# Side-chain changes in a nanobody designed against an N-acetyltransferase

The starting design is a 125-residue nanobody that sits against an N-acetyltransferase from the Terrabacteria group, using mainly its CDR2 and CDR3 loops. All structures and effects here are computed, and none rests on a binding measurement.

Target sequence: MNEIIALQKYENEAQLAKELIRGFWLAHGDYVITDEEAAENLAAWTDKGHVFYFILKEEIPIGFVHLGSRGAEVDWIEDLFVLPEYQGNGYGSHAIALVEAR

Starting nanobody: QVQLVESGGGSVQAGGSLRLSCAASGTTSSIKAYGWFRQAPGKEREGVAALRTRSGRTYYADSVKGRFTVSLDNAKNTVYLQMNSLKPEDTALYYCAAGLEPSPFWDEERRYDYWGQGTQVTVSA

Computed backbone of the complex, before any changes:
């Protein structure tokens, strides 16, 4: 069975992005950030020198990839998150491959 | 850009206390987290404590919980590490670090964009 993973660049889907960011903080920081904290995080990750991609499984958002810049010329994968119910299926690795192929 | 300067290191007997200071200068309003790291001889540098500037939340390595306290004086742009009940295994070069982006990974070096040159702490038995 072929599983279709795609990246969709963030434009204006703030509520969706913040929900995924909250999940990321809960999974790795073990606490629930506020709406204002999630908004600050999203703003930092979509500002100049950063790119936020949704990871889509057959059009369903299941996570994100955050790219940053350590210099002007090469994007660096800063953060990768896949919702817990989708982990263990290779989707994160597939998303990394798509970043590298772009 | 940010500069960080540590001070307050020194020698102390086990059971003693020291307070480290880290003075930040430059564009300090952009700092989202301060971290303290340490490196003992022959070991990799490890996260010790961190503080998020917006919320004031603090984080500690298990080995220092209850003994070390990180705090921030916003008026002076100075972060402190109060180290109580010091043990010989706390002997290390201690570094202050500042990060410009929010992250739940408080103890990962790559999350910090600016680093001090370190201050030595030596704890004798």
């Amino acid at each position: 069975m072929n599983e279709i993973i795609a990246l969709q660049k963030y434009e204006n889907e703030a509520q969706l992005a913040k929900e995924l960011i909250r999940g990321f903080w809960l999974a790795h920081g073990d606490y629930v950030i506020t709406d204002e904290e999630a908004a600050e995080n999203l703003a930092a990750w979509t500002d100049k020198g950063h790119v936020f991609y949704f990871i889509l499984k057959e059009e369903i958002p299941i996570g994100f990839v955050h790219l940053g810049s350590r210099g002007a010329e090469v994007d660096w994968i800063e953060d990768l998150f896949v919702l817990p119910e989708y982990q263990g299926n290779g989707y994160g690795s597939h998303a990394i491959a798509l970043v590298e192929a772009r | 850009q940010v500069q960080l300067v540590e001070s307050g290191g020194g020698s102390v007997q086990a059971g003693g206390s020291l307070r480290l200071s880290c003075a930040a200068s430059g564009t300090t309003s952009s700092i989202k987290a301060y971290g303290w790291f340490r490196q003992a001889p022959g070991k990799e540098r490890e996260g010790v404590a961190a503080l998020r500037t917006r919320s004031g939340r603090t984080y500690y390595a298990d080995s220092v919980k209850g003994r070390f306290t990180v705090s921030l004086d916003n008026a002076k742009n100075t972060v402190y590490l109060q180290m109580n009940s010091l043990k010989p295994e706390d002997t290390a070069l201690y570094y202050c670090a500042a990060g410009l982006e929010p992250s739940p990974f408080w103890d990962e070096e790559r999350r910090y964009d600016y680093w001090g040159q370190g201050t030595q702490v030596t704890v004798s038995a």

Residues are numbered sequentially along each chain, not by an antibody scheme. In CDR3, Pro102, Pro104 and Phe105 cover an aromatic patch around target Phe24, Trp25 and His28, while Arg110 and Arg111 pair with target Glu78 and Asp79. Lys32 in CDR1 and Arg54 in CDR2 form salt bridges with target Glu40. Each step modifies the baseline, the best design so far, and is compared with it.

## 1. Positions 52 and 105

Glutamate goes in place of CDR2's Arg52, which packs against target Trp25, and tyrosine in place of Phe105, which rests on target Phe24 and His28. The variant is predicted to bind worse and is dropped. Tyr105 keeps the packing and adds a hydrogen bond to His28, but Glu52 lies near target Glu37. Repulsion between these acids may outweigh the gain, though neither change is tested alone.

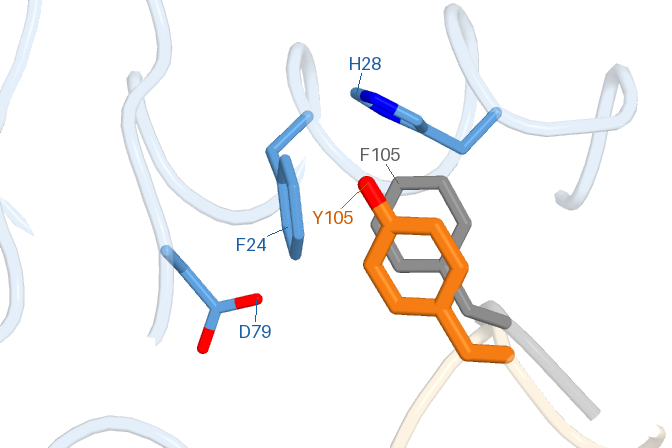
Tyrosine in place of Phe105 near target Phe24, His28 and Asp79, with the old side chain gray, the new one orange and target residues blue. The close-ups each come from a single predicted structure, whose polar contacts are dashed; the description keeps to bonds found in a majority of the models.

## 2. Positions 54 and 59

Serine in place of Arg54 removes a side chain that packs and pairs with target Glu40. Tryptophan goes in place of Tyr59, which only grazes target Tyr31. Together they are predicted to stabilize the complex greatly, and both enter the baseline.

Ser54 hydrogen-bonds to Glu40, while Trp59 packs against target Trp25 and Tyr31 and hydrogen-bonds to the latter. The binder's Arg52 gains a salt bridge and other contacts with target Glu37, although Lys32 and Arg57 lose contacts. A smaller residue at 54 may let CDR2 settle closer, and a larger ring at 59 may reach the aromatic patch better.

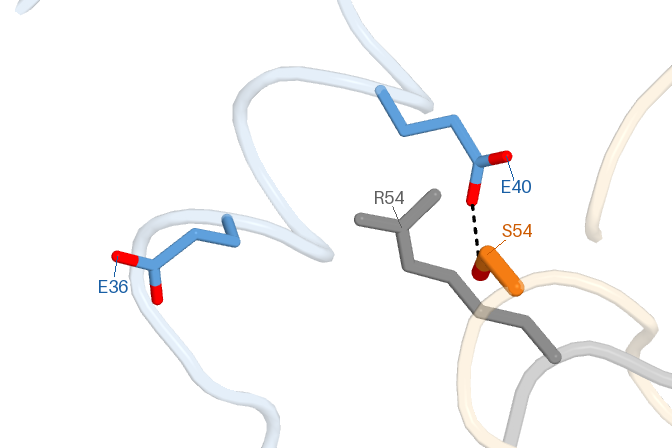
Serine in place of Arg54, with target Glu36 and Glu40.

## 3. Position 110

Tryptophan goes in place of Arg110, which pairs with target Glu78 and hydrogen-bonds to its backbone. The design is predicted to bind better and becomes the baseline, retaining Ser54 and Trp59.

Trp110 keeps a backbone hydrogen bond to target Arg70 and packs against Arg70 and Glu78. Binder Glu101 gains a salt bridge to Arg70 and Trp106 reaches target Trp25, while Trp59 loses its firm contacts. A broad ring lying on the carbon stems of charged side chains seems to be worth more here than the former ion pair.

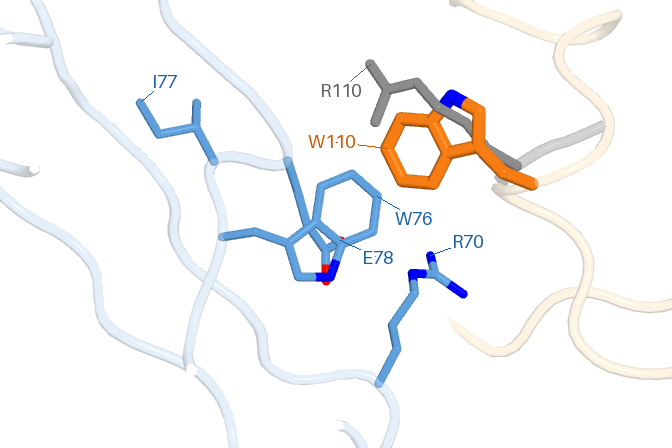
Tryptophan in place of Arg110, with target Arg70, Trp76, Ile77 and Glu78.

## 4. Positions 54 and 55

This step puts aspartate in place of Ser54, which hydrogen-bonds to target Glu40, and threonine in place of Ser55, which packs and hydrogen-bonds with target Glu37. The pair is predicted to destabilize the complex strongly and is discarded. Thr55 preserves the serine's contacts, but Asp54 brings negative charge close to Glu37, and binder Arg52 loses its salt bridges to both glutamates. Charge repulsion is the likelier cause.

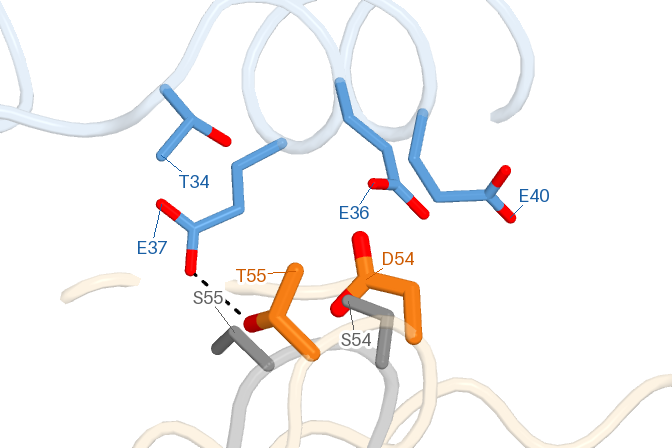
Aspartate in place of Ser54 and threonine in place of Ser55, with target Thr34, Glu36, Glu37 and Glu40.

## 5. Position 100

Arginine goes in place of Leu100, a CDR3 residue that brushes target Ala44. The change is predicted to destabilize the complex, so leucine stays. Arg100 finds no steady partner, and binder Pro102 and Pro104 lose packing against target Glu40 and Tyr31, respectively. Direct contacts explain little; the loop may shift.

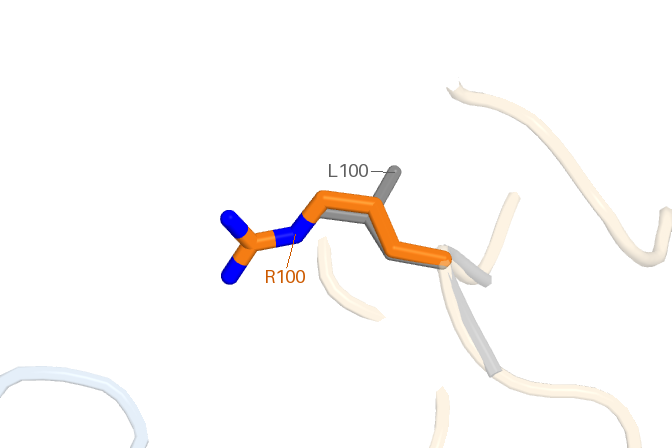
Arginine in place of Leu100, with no target residue close enough to be drawn.

## 6. Positions 102 and 111

Threonine goes in place of Pro102, which packs against target Trp25, Glu40 and Asn41. Lysine goes in place of Arg111, which pairs with target Asp79 and hydrogen-bonds to the Glu78 backbone. This variant is predicted to bind much worse and is set aside. Thr102 retains only the Trp25 contact, Lys111 keeps only the salt bridge, and binder Glu101 leaves target His50. Both proline's rigid ring and arginine's wider hydrogen-bonding group may be missed.

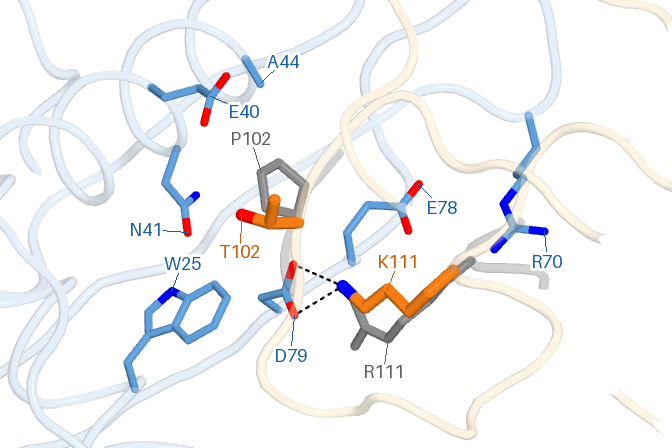
Threonine in place of Pro102 and lysine in place of Arg111, with target residues including Trp25, Glu40, Asn41, Glu78 and Asp79.

## 7. Positions 52 and 104

The changes are lysine in place of Arg52, which now links target Trp25, Glu37, Glu40 and Asn41, and valine in place of Pro104, which nestles among target Phe24, Trp25, His28 and Tyr31. They are predicted to destabilize the complex severely, and neither is kept. No reliable binding arrangement emerges, so new contacts cannot be read. Disturbing either well-connected residue could be responsible.

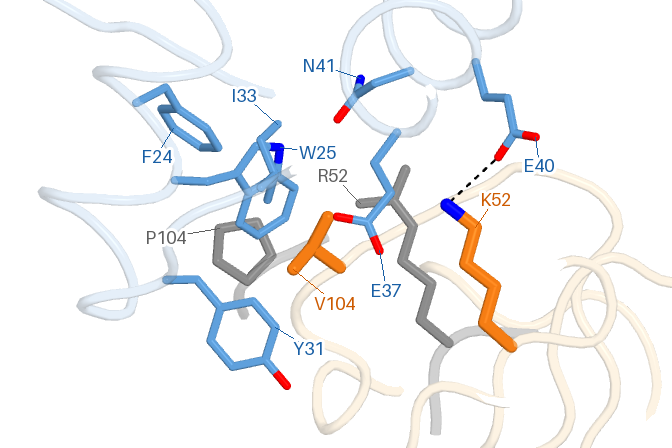
Lysine in place of Arg52 and valine in place of Pro104, with target residues including Phe24, Trp25, Tyr31, Glu37 and Glu40.

## 8. Position 111

Glutamate in place of Arg111 reverses the charge that faces target Glu78 and Asp79. The design is predicted to bind far worse, and arginine stays. The nanobody's placement becomes uncertain, plausibly because attraction to these acids turns into repulsion.

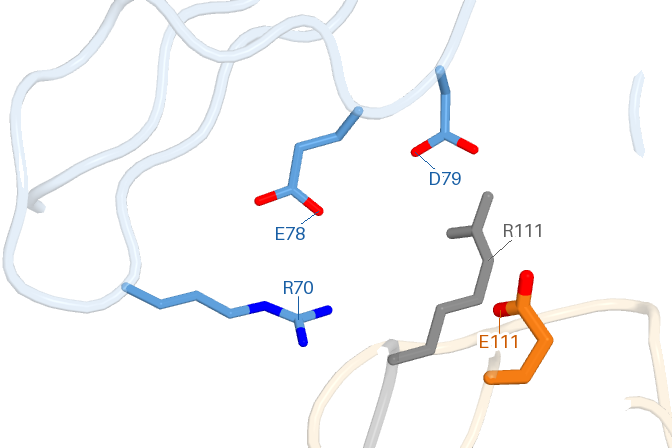
Glutamate in place of Arg111, with target Arg70, Glu78 and Asp79.

## 9. Positions 55 and 101

Lysine goes in place of Ser55, which hydrogen-bonds to target Glu37, and glutamine in place of Glu101. That glutamate hydrogen-bonds to target Trp45 and His50 and pairs with Arg70, but also lies near the like-charged Glu78 and Asp79. The combination is predicted to destabilize the complex markedly and is dropped.

Lys55 merely packs against Glu37, and binder Arg52 loses its salt bridge there. Gln101 keeps His50 and touches target Ala44, but gives up Trp45 and Arg70. The lost polar contacts apparently outweigh any relief from repulsion.

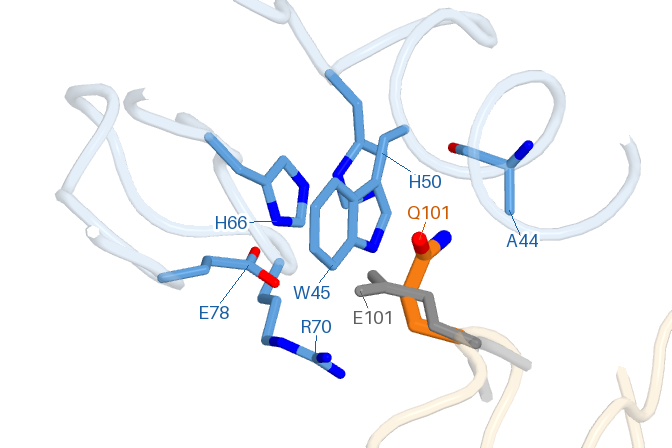
Glutamine in place of Glu101, with target Ala44, Trp45, His50, His66, Arg70 and Glu78.

## 10. Position 52

Tyrosine goes in place of Arg52, the partner of target Glu37 and Glu40. The variant is predicted to bind worse, leaving the baseline unchanged. Tyr52 packs against Glu37 and hydrogen-bonds to Glu40, but a neutral ring cannot form salt bridges. Binder Glu101 also loses its hydrogen bonds to target Trp45 and His50. With steps 1 and 7, this suggests that arginine's charge and shape suit the site.

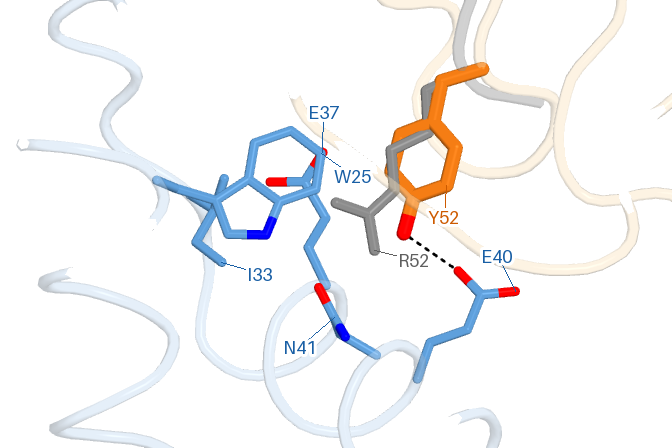
Tyrosine in place of Arg52, with target Trp25, Ile33, Glu37, Glu40 and Asn41.

## 11. Position 57

Tyrosine goes in place of CDR2's Arg57, which pairs with target Glu37, packs against Ile33 and hydrogen-bonds to the Val32 backbone. This is predicted to destabilize the complex and is not retained. Tyr57 rests on target Tyr31 instead, and binder Arg52 also loses its salt bridge to Glu37. The ring contact probably fails to repay these polar losses.

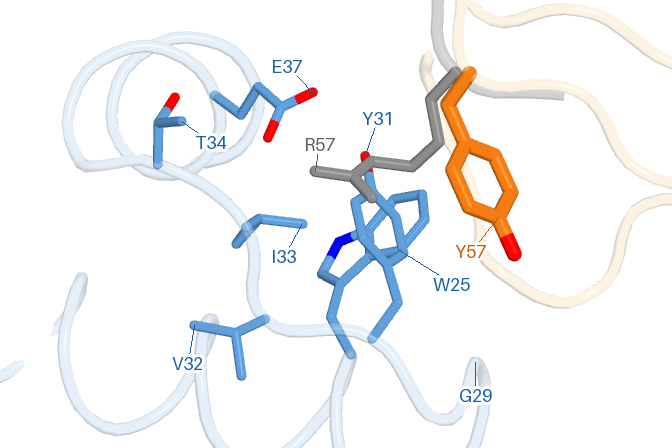
Tyrosine in place of Arg57, with target residues including Tyr31, Val32, Ile33 and Glu37.

## 12. Position 54

Arginine in place of Ser54, the hydrogen-bond partner of target Glu40, restores the starting residue. The reversion is predicted to bind worse, so serine stays. Arg54 forms salt bridges with target Glu36 and Glu40 and packs against Glu37, but binder Arg52 loses its hold on Glu37. The long side chain seems to crowd out a better-placed neighbor, supporting a role for serine in step 2.

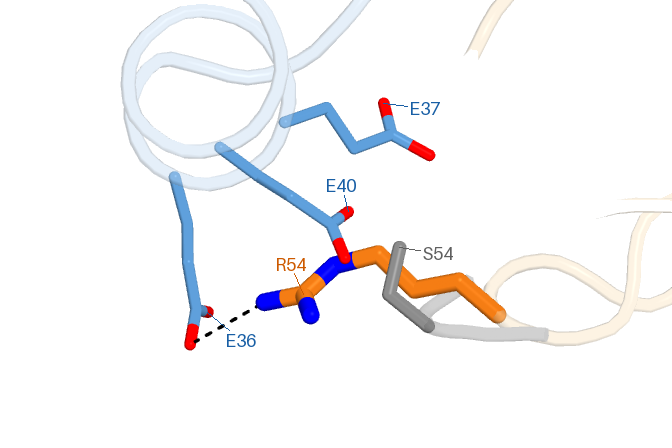
Arginine in place of Ser54, with target Glu36, Glu37 and Glu40.

## 13. Positions 57 and 59

Tyrosine goes in place of both Arg57, which contacts target Val32, Ile33 and Glu37, and Trp59, which now just skims target Tyr31. The pair is predicted to bind much worse and is discarded. Tyr57 again lies on Tyr31, Tyr59 grazes target Trp25, and binder Arg52 loses contacts with target Glu37 and Glu40. The penalty exceeds that of step 11, suggesting that Trp59 helps, although its slight direct contact does not explain how.

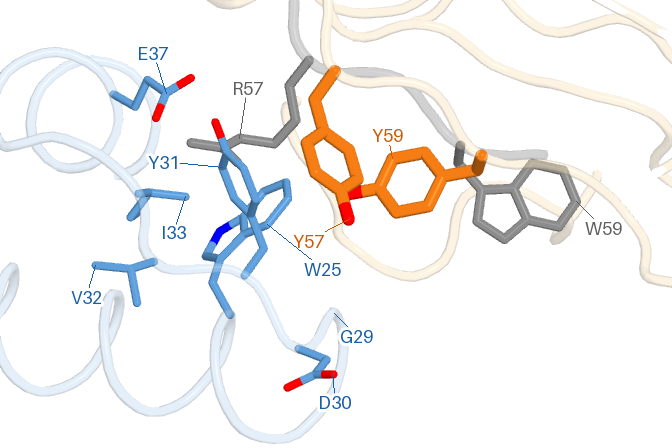
Tyrosines in place of Arg57 and Trp59, with target residues including Trp25, Tyr31, Val32, Ile33 and Glu37.

## 14. Positions 57 and 102

Asparagine goes in place of Arg57, the partner of target Glu37, and glycine in place of Pro102, which packs against target Trp25, Glu40 and Asn41. These changes are predicted to destabilize the complex greatly, and the baseline stands. Asn57 makes no lasting contact, Gly102 only brushes the target, and binder Trp106 leaves Trp25. Shorter residues likely leave gaps, and glycine may also loosen CDR3.

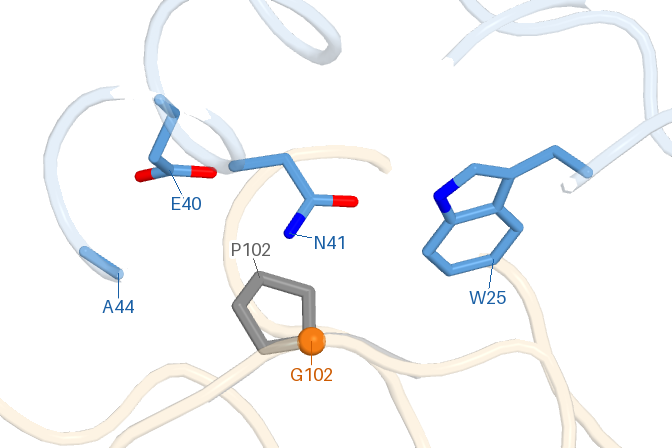
Glycine in place of Pro102, with target Trp25, Glu40, Asn41 and Ala44.

## 15. Position 103

Valine goes in place of CDR3's Ser103, which lightly touches target Trp25. The design is predicted to bind far worse and is dropped. Val103 grazes target Trp25, Trp45 and Asp79, and binder Arg52 loses its salt bridge to target Glu37. These differences hardly explain so large an effect; a branched side chain between Pro102 and Pro104 may strain the loop.

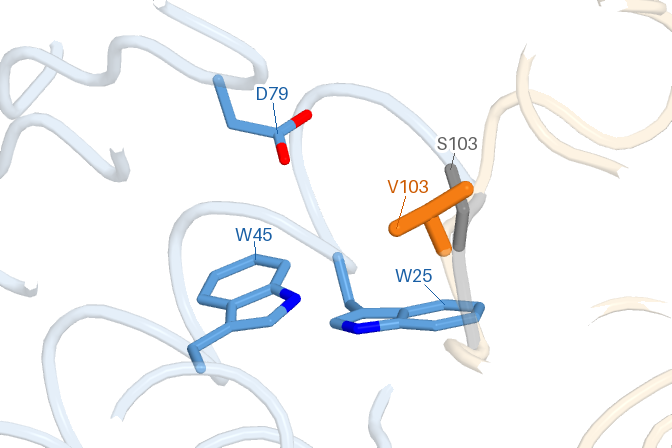
Valine in place of Ser103, with target Trp25, Trp45 and Asp79.

## 16. Positions 106 and 111

Tyrosine goes in place of Trp106, which packs against target Trp25 and Tyr31 and hydrogen-bonds to the latter. Proline goes in place of Arg111, the partner of target Glu78 and Asp79. The pair is predicted to destabilize the complex severely and is not kept. The model settles on no dependable arrangement. Losing Arg111 could suffice, given step 8, but the smaller ring may contribute.

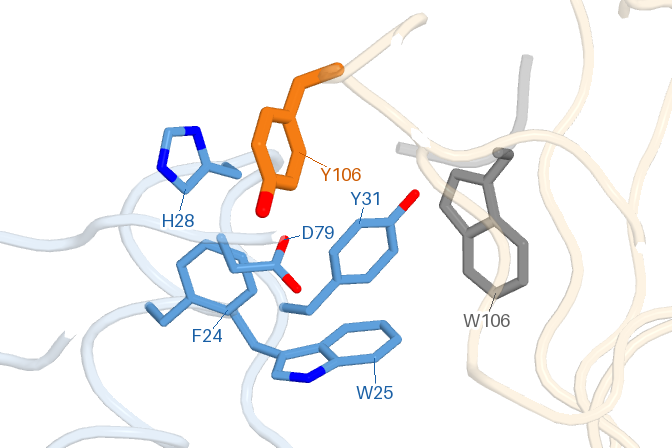
Tyrosine in place of Trp106, with the variant laid onto the baseline's pose beside target Phe24, Trp25, His28, Tyr31 and Asp79.

## The final design

The best design is that of step 3, with serine in place of Arg54, tryptophan in place of Tyr59 and tryptophan in place of Arg110. It is predicted to bind far better than the start, and its interface is modelled with confidence.

Final nanobody: QVQLVESGGGSVQAGGSLRLSCAASGTTSSIKAYGWFRQAPGKEREGVAALRTSSGRTWYADSVKGRFTVSLDNAKNTVYLQMNSLKPEDTALYYCAAGLEPSPFWDEEWRYDYWGQGTQVTVSA

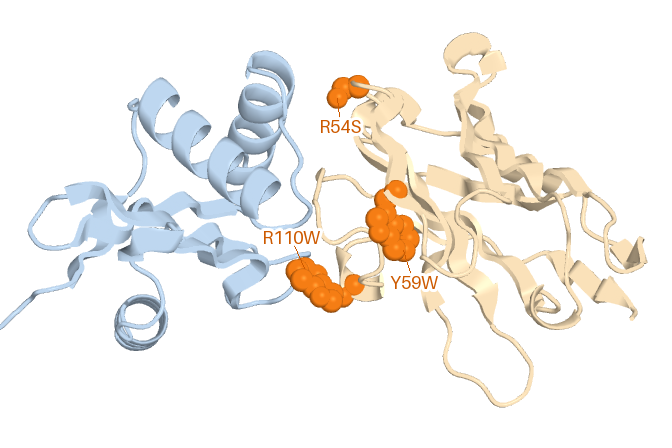
The whole final complex, with the target pale blue, the binder pale orange and the side chains that differ from the start as orange spheres.

## What this target wants from a binder

Against the acidic helix bearing target Glu37 and Glu40, the predictions favor arginines at binder positions 52 and 57, with small, neutral hydrogen-bond donors at 54 and 55. Tryptophan is preferred at 59, despite little direct contact.

Over the aromatic patch of target Phe24, Trp25, His28 and Tyr31, the favored binder has prolines at 102 and 104, a small serine between them, and aromatic rings at 105 and 106. Support for the prolines and rings comes from contacts and paired changes only.

Around target Arg70, Glu78 and Asp79, the predictions favor tryptophan at binder position 110 and arginine at 111. Binder Glu101 and Asp113 pair with Arg70, and Glu101 also reaches target Trp45 and His50.

The predictions argue against acids at binder positions 52, 54 and 111, neutral replacements at 52 and 57, and branching at 103. They also discourage adding positive charge merely because the target is acidic: arginine is predicted to weaken binding at 100, where it finds no partner, and at 54, where its salt bridges come at a neighbor's expense.